User: The target is large ribosomal subunit protein eL18 from an unclassified Candidatus Micrarchaeota, possibly just one domain: MVKKGPENVQLVSLIKFLEQSGARNKVAIWKKTAFLLSKPTRQRPEVNLRSIDCNSSEGDFVIVPGKVLSEGRLTHKVTLAAFRVSKPASEKLSKAGCKTISIKQLVESNPKGSKIVFLVK

The starting design is an 88-residue minibinder: SIETVKKVLPEDKPTFSTSIYSRIYIKRILDDGTLSVDAVDKDGEVEEKNAYLEEDDEDDDIIFLWLVKEDGNSLFLAVFTSDGEFLQ

Computed backbone of the complex, before any changes:
Amino acid sequence: MVKKGPENVQLVSLIKFLEQSGARNKVAIWKKTAFLLSKPTRQRPEVNLRSIDCNSSEGDFVIVPGKVLSEGRLTHKVTLAAFRVSKPASEKLSKAGCKTISIKQLVESNPKGSKIVFLVK
Amino acid sequence: SIETVKKVLPEDKPTFSTSIYSRIYIKRILDDGTLSVDAVDKDGEVEEKNAYLEEDDEDDDIIFLWLVKEDGNSLFLAVFTSDGEFLQ
């Protein structure tokens, strides 16, 4: 019998939180985030730093409902919420002075989801 | 429905803005159901891009509008009801 790992439990909890937050606040992007994260790993969005840089401005909050990859660079500071960030991407984000927070933290700080850069594959 | 949203989408006037685009104009609806848009950056430069509508898989009253980016990623633009009312 194969037991669930901590990541699976954390993902299920996050999906439920997003669904509840979307319903409570009437925010479609939280529900969409939950839906995209519920997909098998290979079907989840993967977004490179270049795409984040091209689609954001200084001070933006960016959500990626999947994995952030390291191709490209950041030319301005953003606050990123993603389900996963590759190690090379995390290093580049830190060096650029960007802030990384959890998706839960983003939703808690901005429950209406206003003015968020939402990127999917 | 997507067809209802297409009927109410304004043509050739500013509909949406993002942090990098001051205005996005829907130019035309293409035969395959996707949209052609002009995206005006903050310097006033115009880029021609594609956009598409997507029915939400779980809530039949929700329709997303997405902008297609050069790397194949999609940028969120707006949400409409199935009757074509703008929500976000």

Where do they meet?

Advisor: The binder's fifth strand pairs with the target strand running from Val117 to Val120. On one side lies a helical stretch of the target carrying Ala28, Ile29, Lys32 and Phe35; on the other are its Ser51, Asn55 and the following loop. All structures and outcomes here are model predictions, so experiments could show different effects on binding.

User: The starting design is the current lead, and the first round changes isoleucine 20 to valine. This binder loop residue rests against the target's Asn55 and Ser56. What happens?

Advisor: The two designs are about level by the score, so the lead stays. Valine reaches both target residues, which suggests that isoleucine's extra carbon adds little.

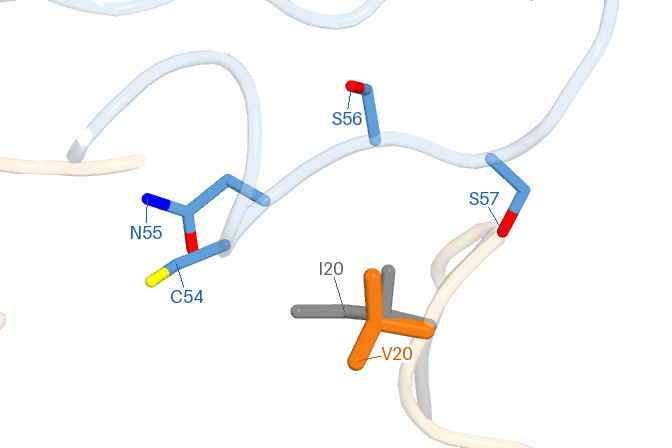
Isoleucine 20 to valine near target Asn55 and Ser56, with the old side chain gray, the new one orange and target residues blue. Only one of the repeated predictions is pictured each time, with dashes for its possible hydrogen bonds; the discussion ignores those that don't recur across predictions.

User: What about phenylalanine 64 to glutamine? The ring, on the binder's fourth strand, lies against target Ala28 and Lys32.

Advisor: That brings a large predicted loss, and the complex cannot be modelled reliably. A polar amide is probably a poor cover for alanine's methyl group and the hydrocarbon stem of lysine.

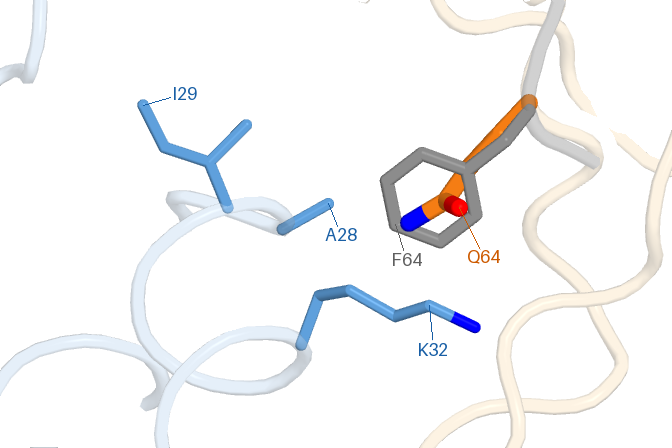
Phenylalanine 64 to glutamine, overlaid on the lead's pose, with target Ala28, Ile29 and Lys32.

User: Next come glutamate 54 to isoleucine and phenylalanine 64 to leucine. Glu54, on the binder's third strand, forms a salt bridge with target Lys32, the lysine that Phe64 touches.

Advisor: The pair badly underperforms in silico, leaving the binder's placement uncertain. Lys32 would lose both its charge partner and a neighbouring ring, and either could be responsible.

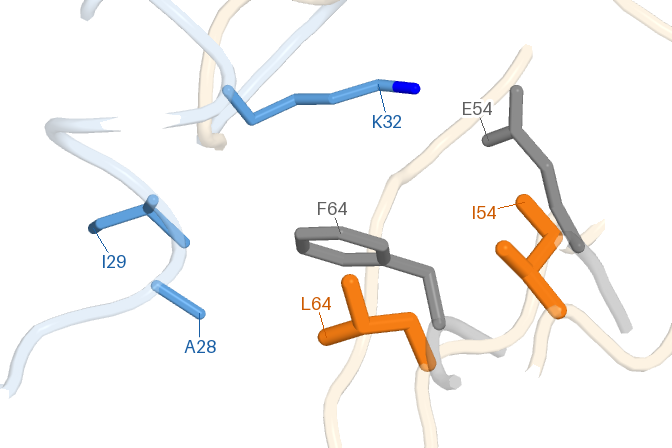
Glutamate 54 to isoleucine and phenylalanine 64 to leucine, overlaid on the lead's pose, with target Ala28 and Lys32.

User: And glutamate 54 to arginine with phenylalanine 76 to tryptophan? Besides the Lys32 salt bridge, this involves a fifth-strand ring that contacts target Ile29 and Phe118 and whose backbone hydrogen-bonds to Phe118.

Advisor: This variant is far inferior by the score and has no dependable docked structure. Arginine may repel the target's Lys32, and tryptophan may be too bulky, but their effects cannot be separated.

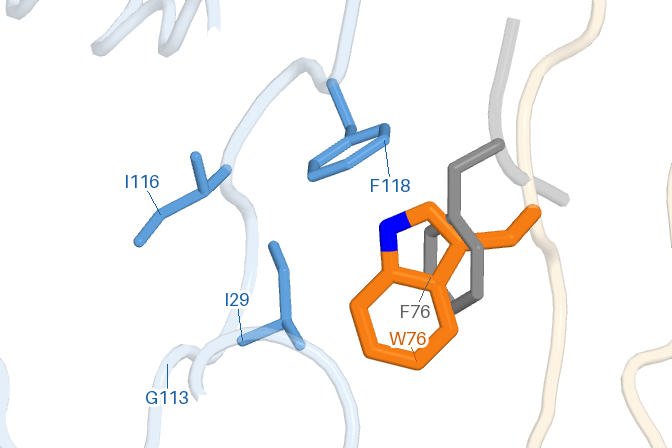
Phenylalanine 76 to tryptophan, with target Ile29, Ile116 and Phe118.

User: How does phenylalanine 64 to methionine fare, at that same contact with target Ala28 and Lys32?

Advisor: The modelled interface deteriorates sharply, and no trustworthy arrangement emerges. Since methionine is also nonpolar, greasiness alone seems insufficient. The flat, rigid shape of phenylalanine probably matters.

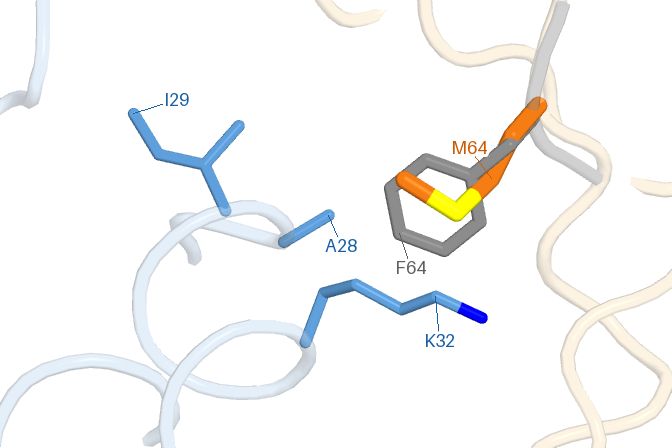
Phenylalanine 64 to methionine, with target Ala28, Ile29 and Lys32.

User: Now take glutamate 58 to arginine with asparagine 73 to threonine. Glu58, in a binder loop, sits near the target's equally negative Glu19. Asn73, on the fifth strand, hydrogen-bonds to target Ser51 and the Val120 backbone.

Advisor: The predicted gain is large, and this becomes the current lead. Arg58 forms a salt bridge with target Glu19 and a hydrogen bond to the Lys31 backbone. Thr73 keeps the Ser51 bond, gives up the one to Val120 and nestles against Leu119. Binder Asp71 also gains a backbone hydrogen bond to target Lys121. Turning repulsion into attraction is a plausible explanation, though threonine's packing may contribute too.

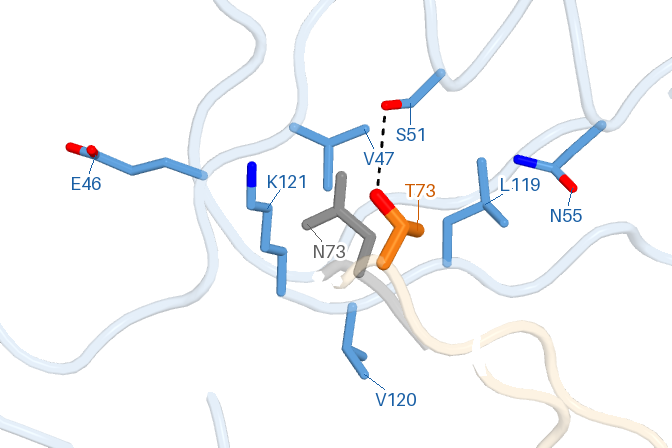
Asparagine 73 to threonine, with target Ser51, Leu119, Val120 and Lys121.

User: With both carried forward, what does glutamate 54 to glutamine do at the salt bridge with target Lys32?

Advisor: It underperforms the current lead in silico by a wide margin. Glutamine still hydrogen-bonds to Lys32 and has nearly the same shape, so the negative charge appears to be what counts. That fits the earlier isoleucine and arginine variants as well.

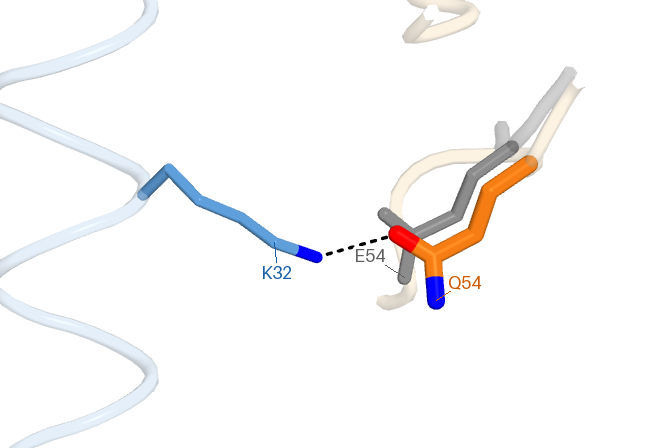
Glutamate 54 to glutamine, with target Lys32.

User: The next round pairs aspartate 57 to glutamate with isoleucine 62 to valine. The binder's loop aspartate leans on target Phe35, while Ile62, on the fourth strand, only grazes Ala28.

Advisor: The modelled interface is essentially unchanged, and neither replacement is kept. Both contacts persist as before, presumably because each replacement preserves the chemistry and alters the size by just one carbon.

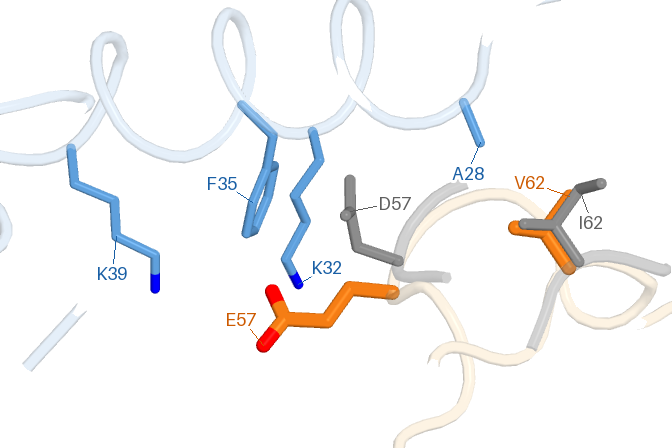
Aspartate 57 to glutamate and isoleucine 62 to valine, with target Ala28 and Phe35.

User: What about phenylalanine 76 to aspartate with glutamine 88 to methionine? Phe76 covers target Ile29 and Phe118, and Gln88, the binder's terminal residue, brushes the stretch from Lys26 to Ile29.

Advisor: Together they cause a large predicted loss, with no reliable binding geometry. Putting a charge against two hydrophobic side chains is likely costly, but methionine could share the blame.

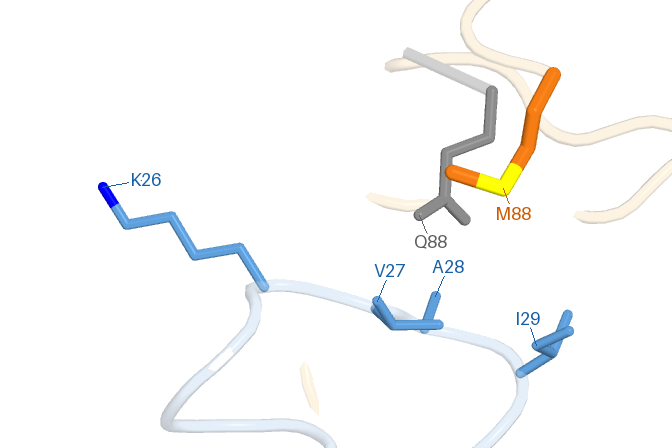
Glutamine 88 to methionine, overlaid on the lead's pose, with target Lys26 through Ile29.

User: And glutamine 88 to phenylalanine alone, at that light contact with target Lys26 through Ile29?

Advisor: By the score it is far inferior, and where the binder sits becomes unclear. So faint a contact does not readily explain this. In the starting design Gln88 hydrogen-bonds to the target's Ala28 backbone, so a polar side chain may suit this spot.

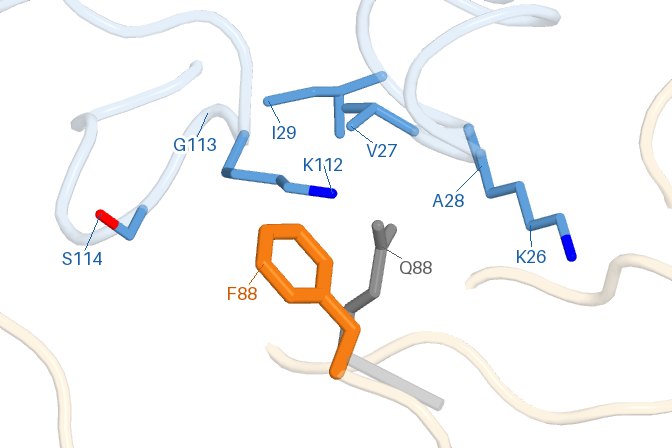
Glutamine 88 to phenylalanine, overlaid on the lead's pose, with target Lys26 through Ile29.

User: Next are serine 74 to aspartate and leucine 75 to arginine, on the binder's fifth strand. Ser74 pairs backbone to backbone with target Val120, and Leu75 lies against Leu119.

Advisor: The modelled interface deteriorates greatly. Asp74 keeps the pairing and adds a salt bridge to target Lys121, and Arg75 still touches Leu119. Binder Asp71 loses its backbone bond to Lys121 while gaining contacts with Ser51 and Asn55. A charge beside Leu119, or aspartate's poor fit in strands, may outweigh the new bridge.

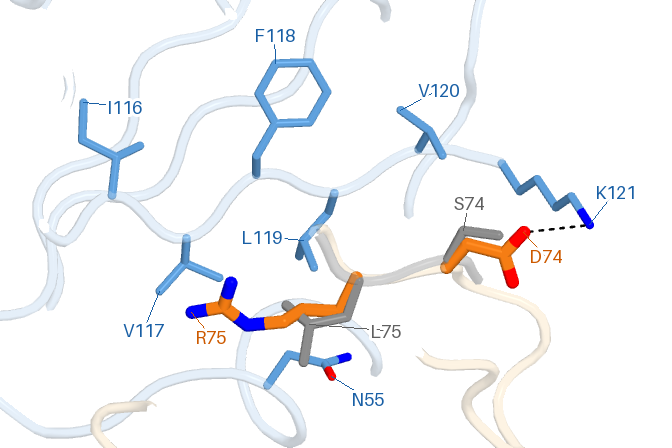
Serine 74 to aspartate and leucine 75 to arginine, with target Leu119, Val120 and Lys121.

User: How about isoleucine 20 to methionine with aspartate 57 to leucine? The old residues contact target Asn55 and Ser56, and target Phe35, respectively.

Advisor: In silico, this heavily underperforms the current lead. Both new residues keep those contacts, but binder Ser19 loses its hydrogen bonds to target Ser57 and Asp60. New bonds from binder Ser17 and Gln88 to the target's backbone apparently do not compensate. Methionine may displace the loop, though leucine cannot be ruled out.

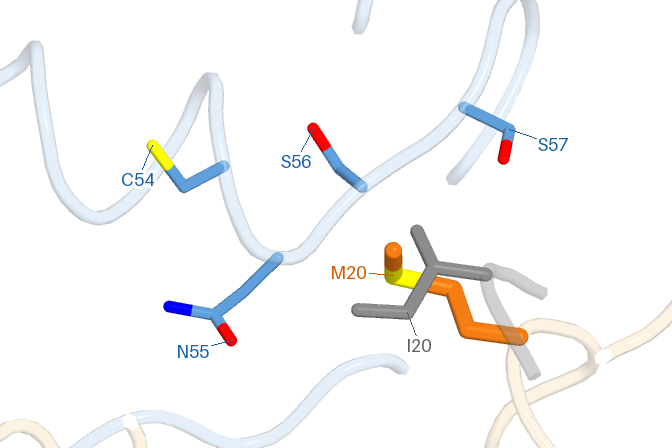
Isoleucine 20 to methionine, with target Cys54 through Ser57.

User: What follows from phenylalanine 64 to tyrosine with valine 79 to leucine? Phe64 touches target Ala28 and Lys32, and Val79, on the fifth strand, also meets Ala28.

Advisor: The result is a large predicted loss. Both residues retain their packing, and tyrosine even hydrogen-bonds to the target's Ala28 backbone, so the contacts do not explain it. Two larger side chains might crowd that alanine.

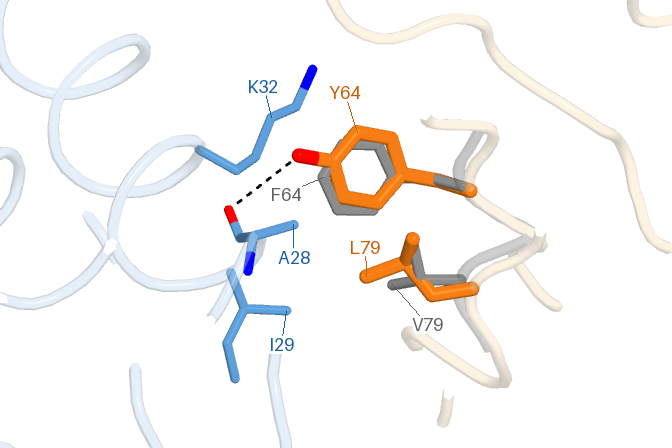
Phenylalanine 64 to tyrosine and valine 79 to leucine, with target Ala28, Ile29 and Lys32.

User: Suppose phenylalanine 64 to tyrosine comes instead with phenylalanine 76 to proline, altering the rings on target Ala28 and Lys32 and on Ile29 and Phe118.

Advisor: That design is much inferior by the score, with no credible docking. Proline lacks both the aromatic ring and the backbone NH used in strand pairing. Still, tyrosine appears in two losing variants and may be harmful itself.

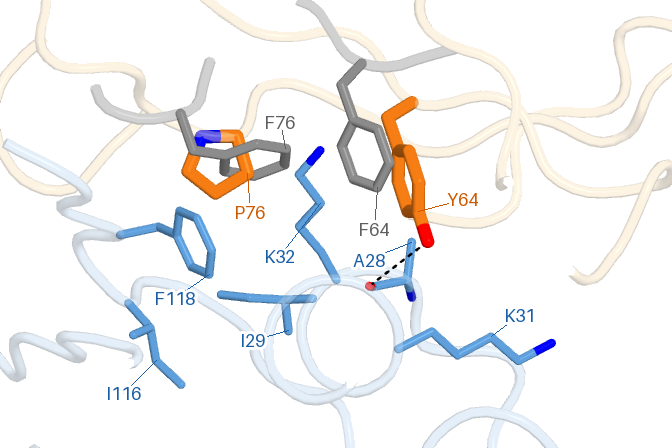
Phenylalanine 64 to tyrosine and phenylalanine 76 to proline, with target Ala28, Ile29, Lys32 and Phe118.

User: Now consider isoleucine 20 to threonine with tryptophan 66 to glutamine. Ile20 sits by target Asn55 and Ser56, while Trp66, on the fourth strand, spans Lys32, Phe118 and Val120.

Advisor: The modelled interface deteriorates severely, and the binder's position is unresolved. Losing the broad ring that links the target's helix and strand is the likelier cause, but threonine's added polarity is not tested separately.

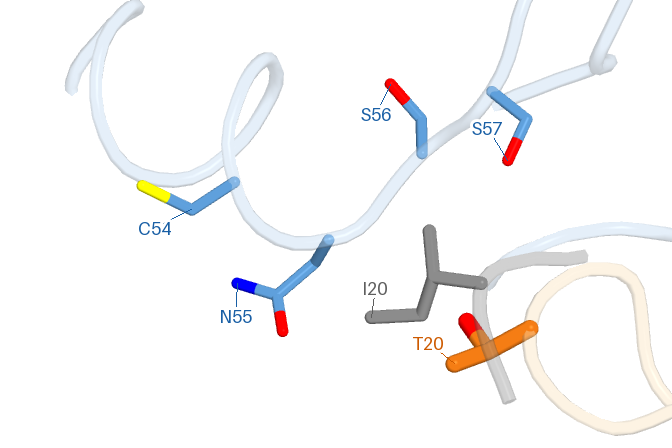
Isoleucine 20 to threonine, with target Cys54 through Ser57.

User: What about lysine 69 to leucine? This fourth-strand residue both hydrogen-bonds to target Asn55 and presses against it.

Advisor: It outperforms the current lead in silico and takes its place. Leucine gives up the hydrogen bond but keeps the packing, and binder Thr73 now also touches target Lys121. A less flexible, uncharged side chain may settle here more easily, making that bond dispensable.

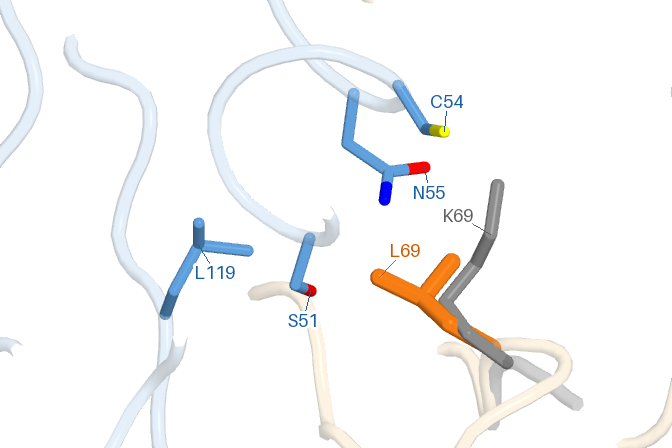
Lysine 69 to leucine, with target Ser51, Asn55 and Leu119.

User: On that lead, the next replacements are aspartate 57 to phenylalanine and glycine 72 to glutamate. Asp57 contacts target Phe35, and Gly72, on the fifth strand, only skims Lys121.

Advisor: They bring a steep predicted loss and no well-defined complex. Position 57 may prefer an acid, as the glutamate and leucine variants also hint, or position 72 may need glycine's backbone freedom.

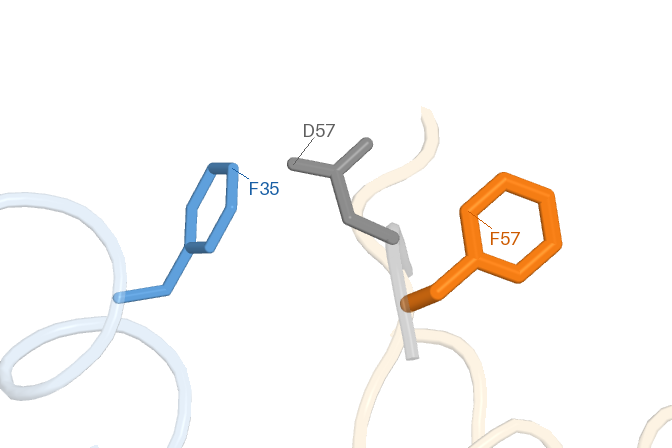
Aspartate 57 to phenylalanine, overlaid on the lead's pose, with target Phe35.

User: And leucine 75 to phenylalanine, where the binder meets target Leu119?

Advisor: This underperforms in silico by a large margin, without a convincing placement. The earlier arginine variant also loses, so the position may need a compact aliphatic side chain.

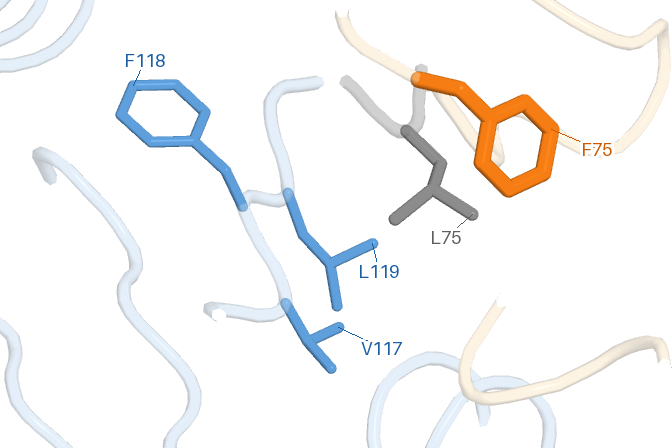
Leucine 75 to phenylalanine, overlaid on the lead's pose, with target Val117, Phe118 and Leu119.

User: Which design is best overall?

Advisor: The one carrying glutamate 58 to arginine, asparagine 73 to threonine and lysine 69 to leucine. It is far superior to the start by the score, and its interface is predicted with confidence: SIETVKKVLPEDKPTFSTSIYSRIYIKRILDDGTLSVDAVDKDGEVEEKNAYLEEDDRDDDIIFLWLVLEDGTSLFLAVFTSDGEFLQ

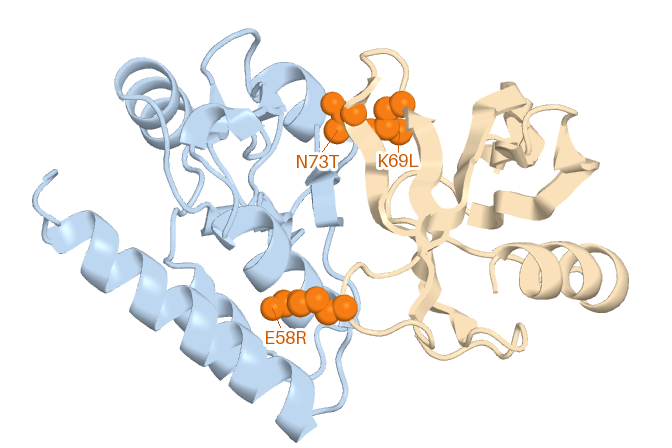
The final complex, with the target pale blue, the binder pale orange and side chains that differ from the start as orange spheres.

User: So what does this target want from a binder?

Advisor: The predictions favor a strand that pairs with target Phe118 and Val120 through binder positions 76 and 74, backed by well-fitted nonpolar residues. Phe64 and Leu75 have the most direct support, while Trp66 and Phe76 change only alongside other residues.

They also favor an acid at binder position 54 for target Lys32, and Arg58 facing target Glu19 together with Thr73 by Ser51 and Leu119. Leucine at 69 and isoleucine or valine at 20 suit the area around target Asn55, and glutamine appears to suit 88.

The models argue against neutralizing Glu54, replacing Phe64, putting a ring at 75 or 88, and probably disturbing the binder's Ser19 loop. An extra hydrogen bond or salt bridge does not by itself ensure better predicted binding.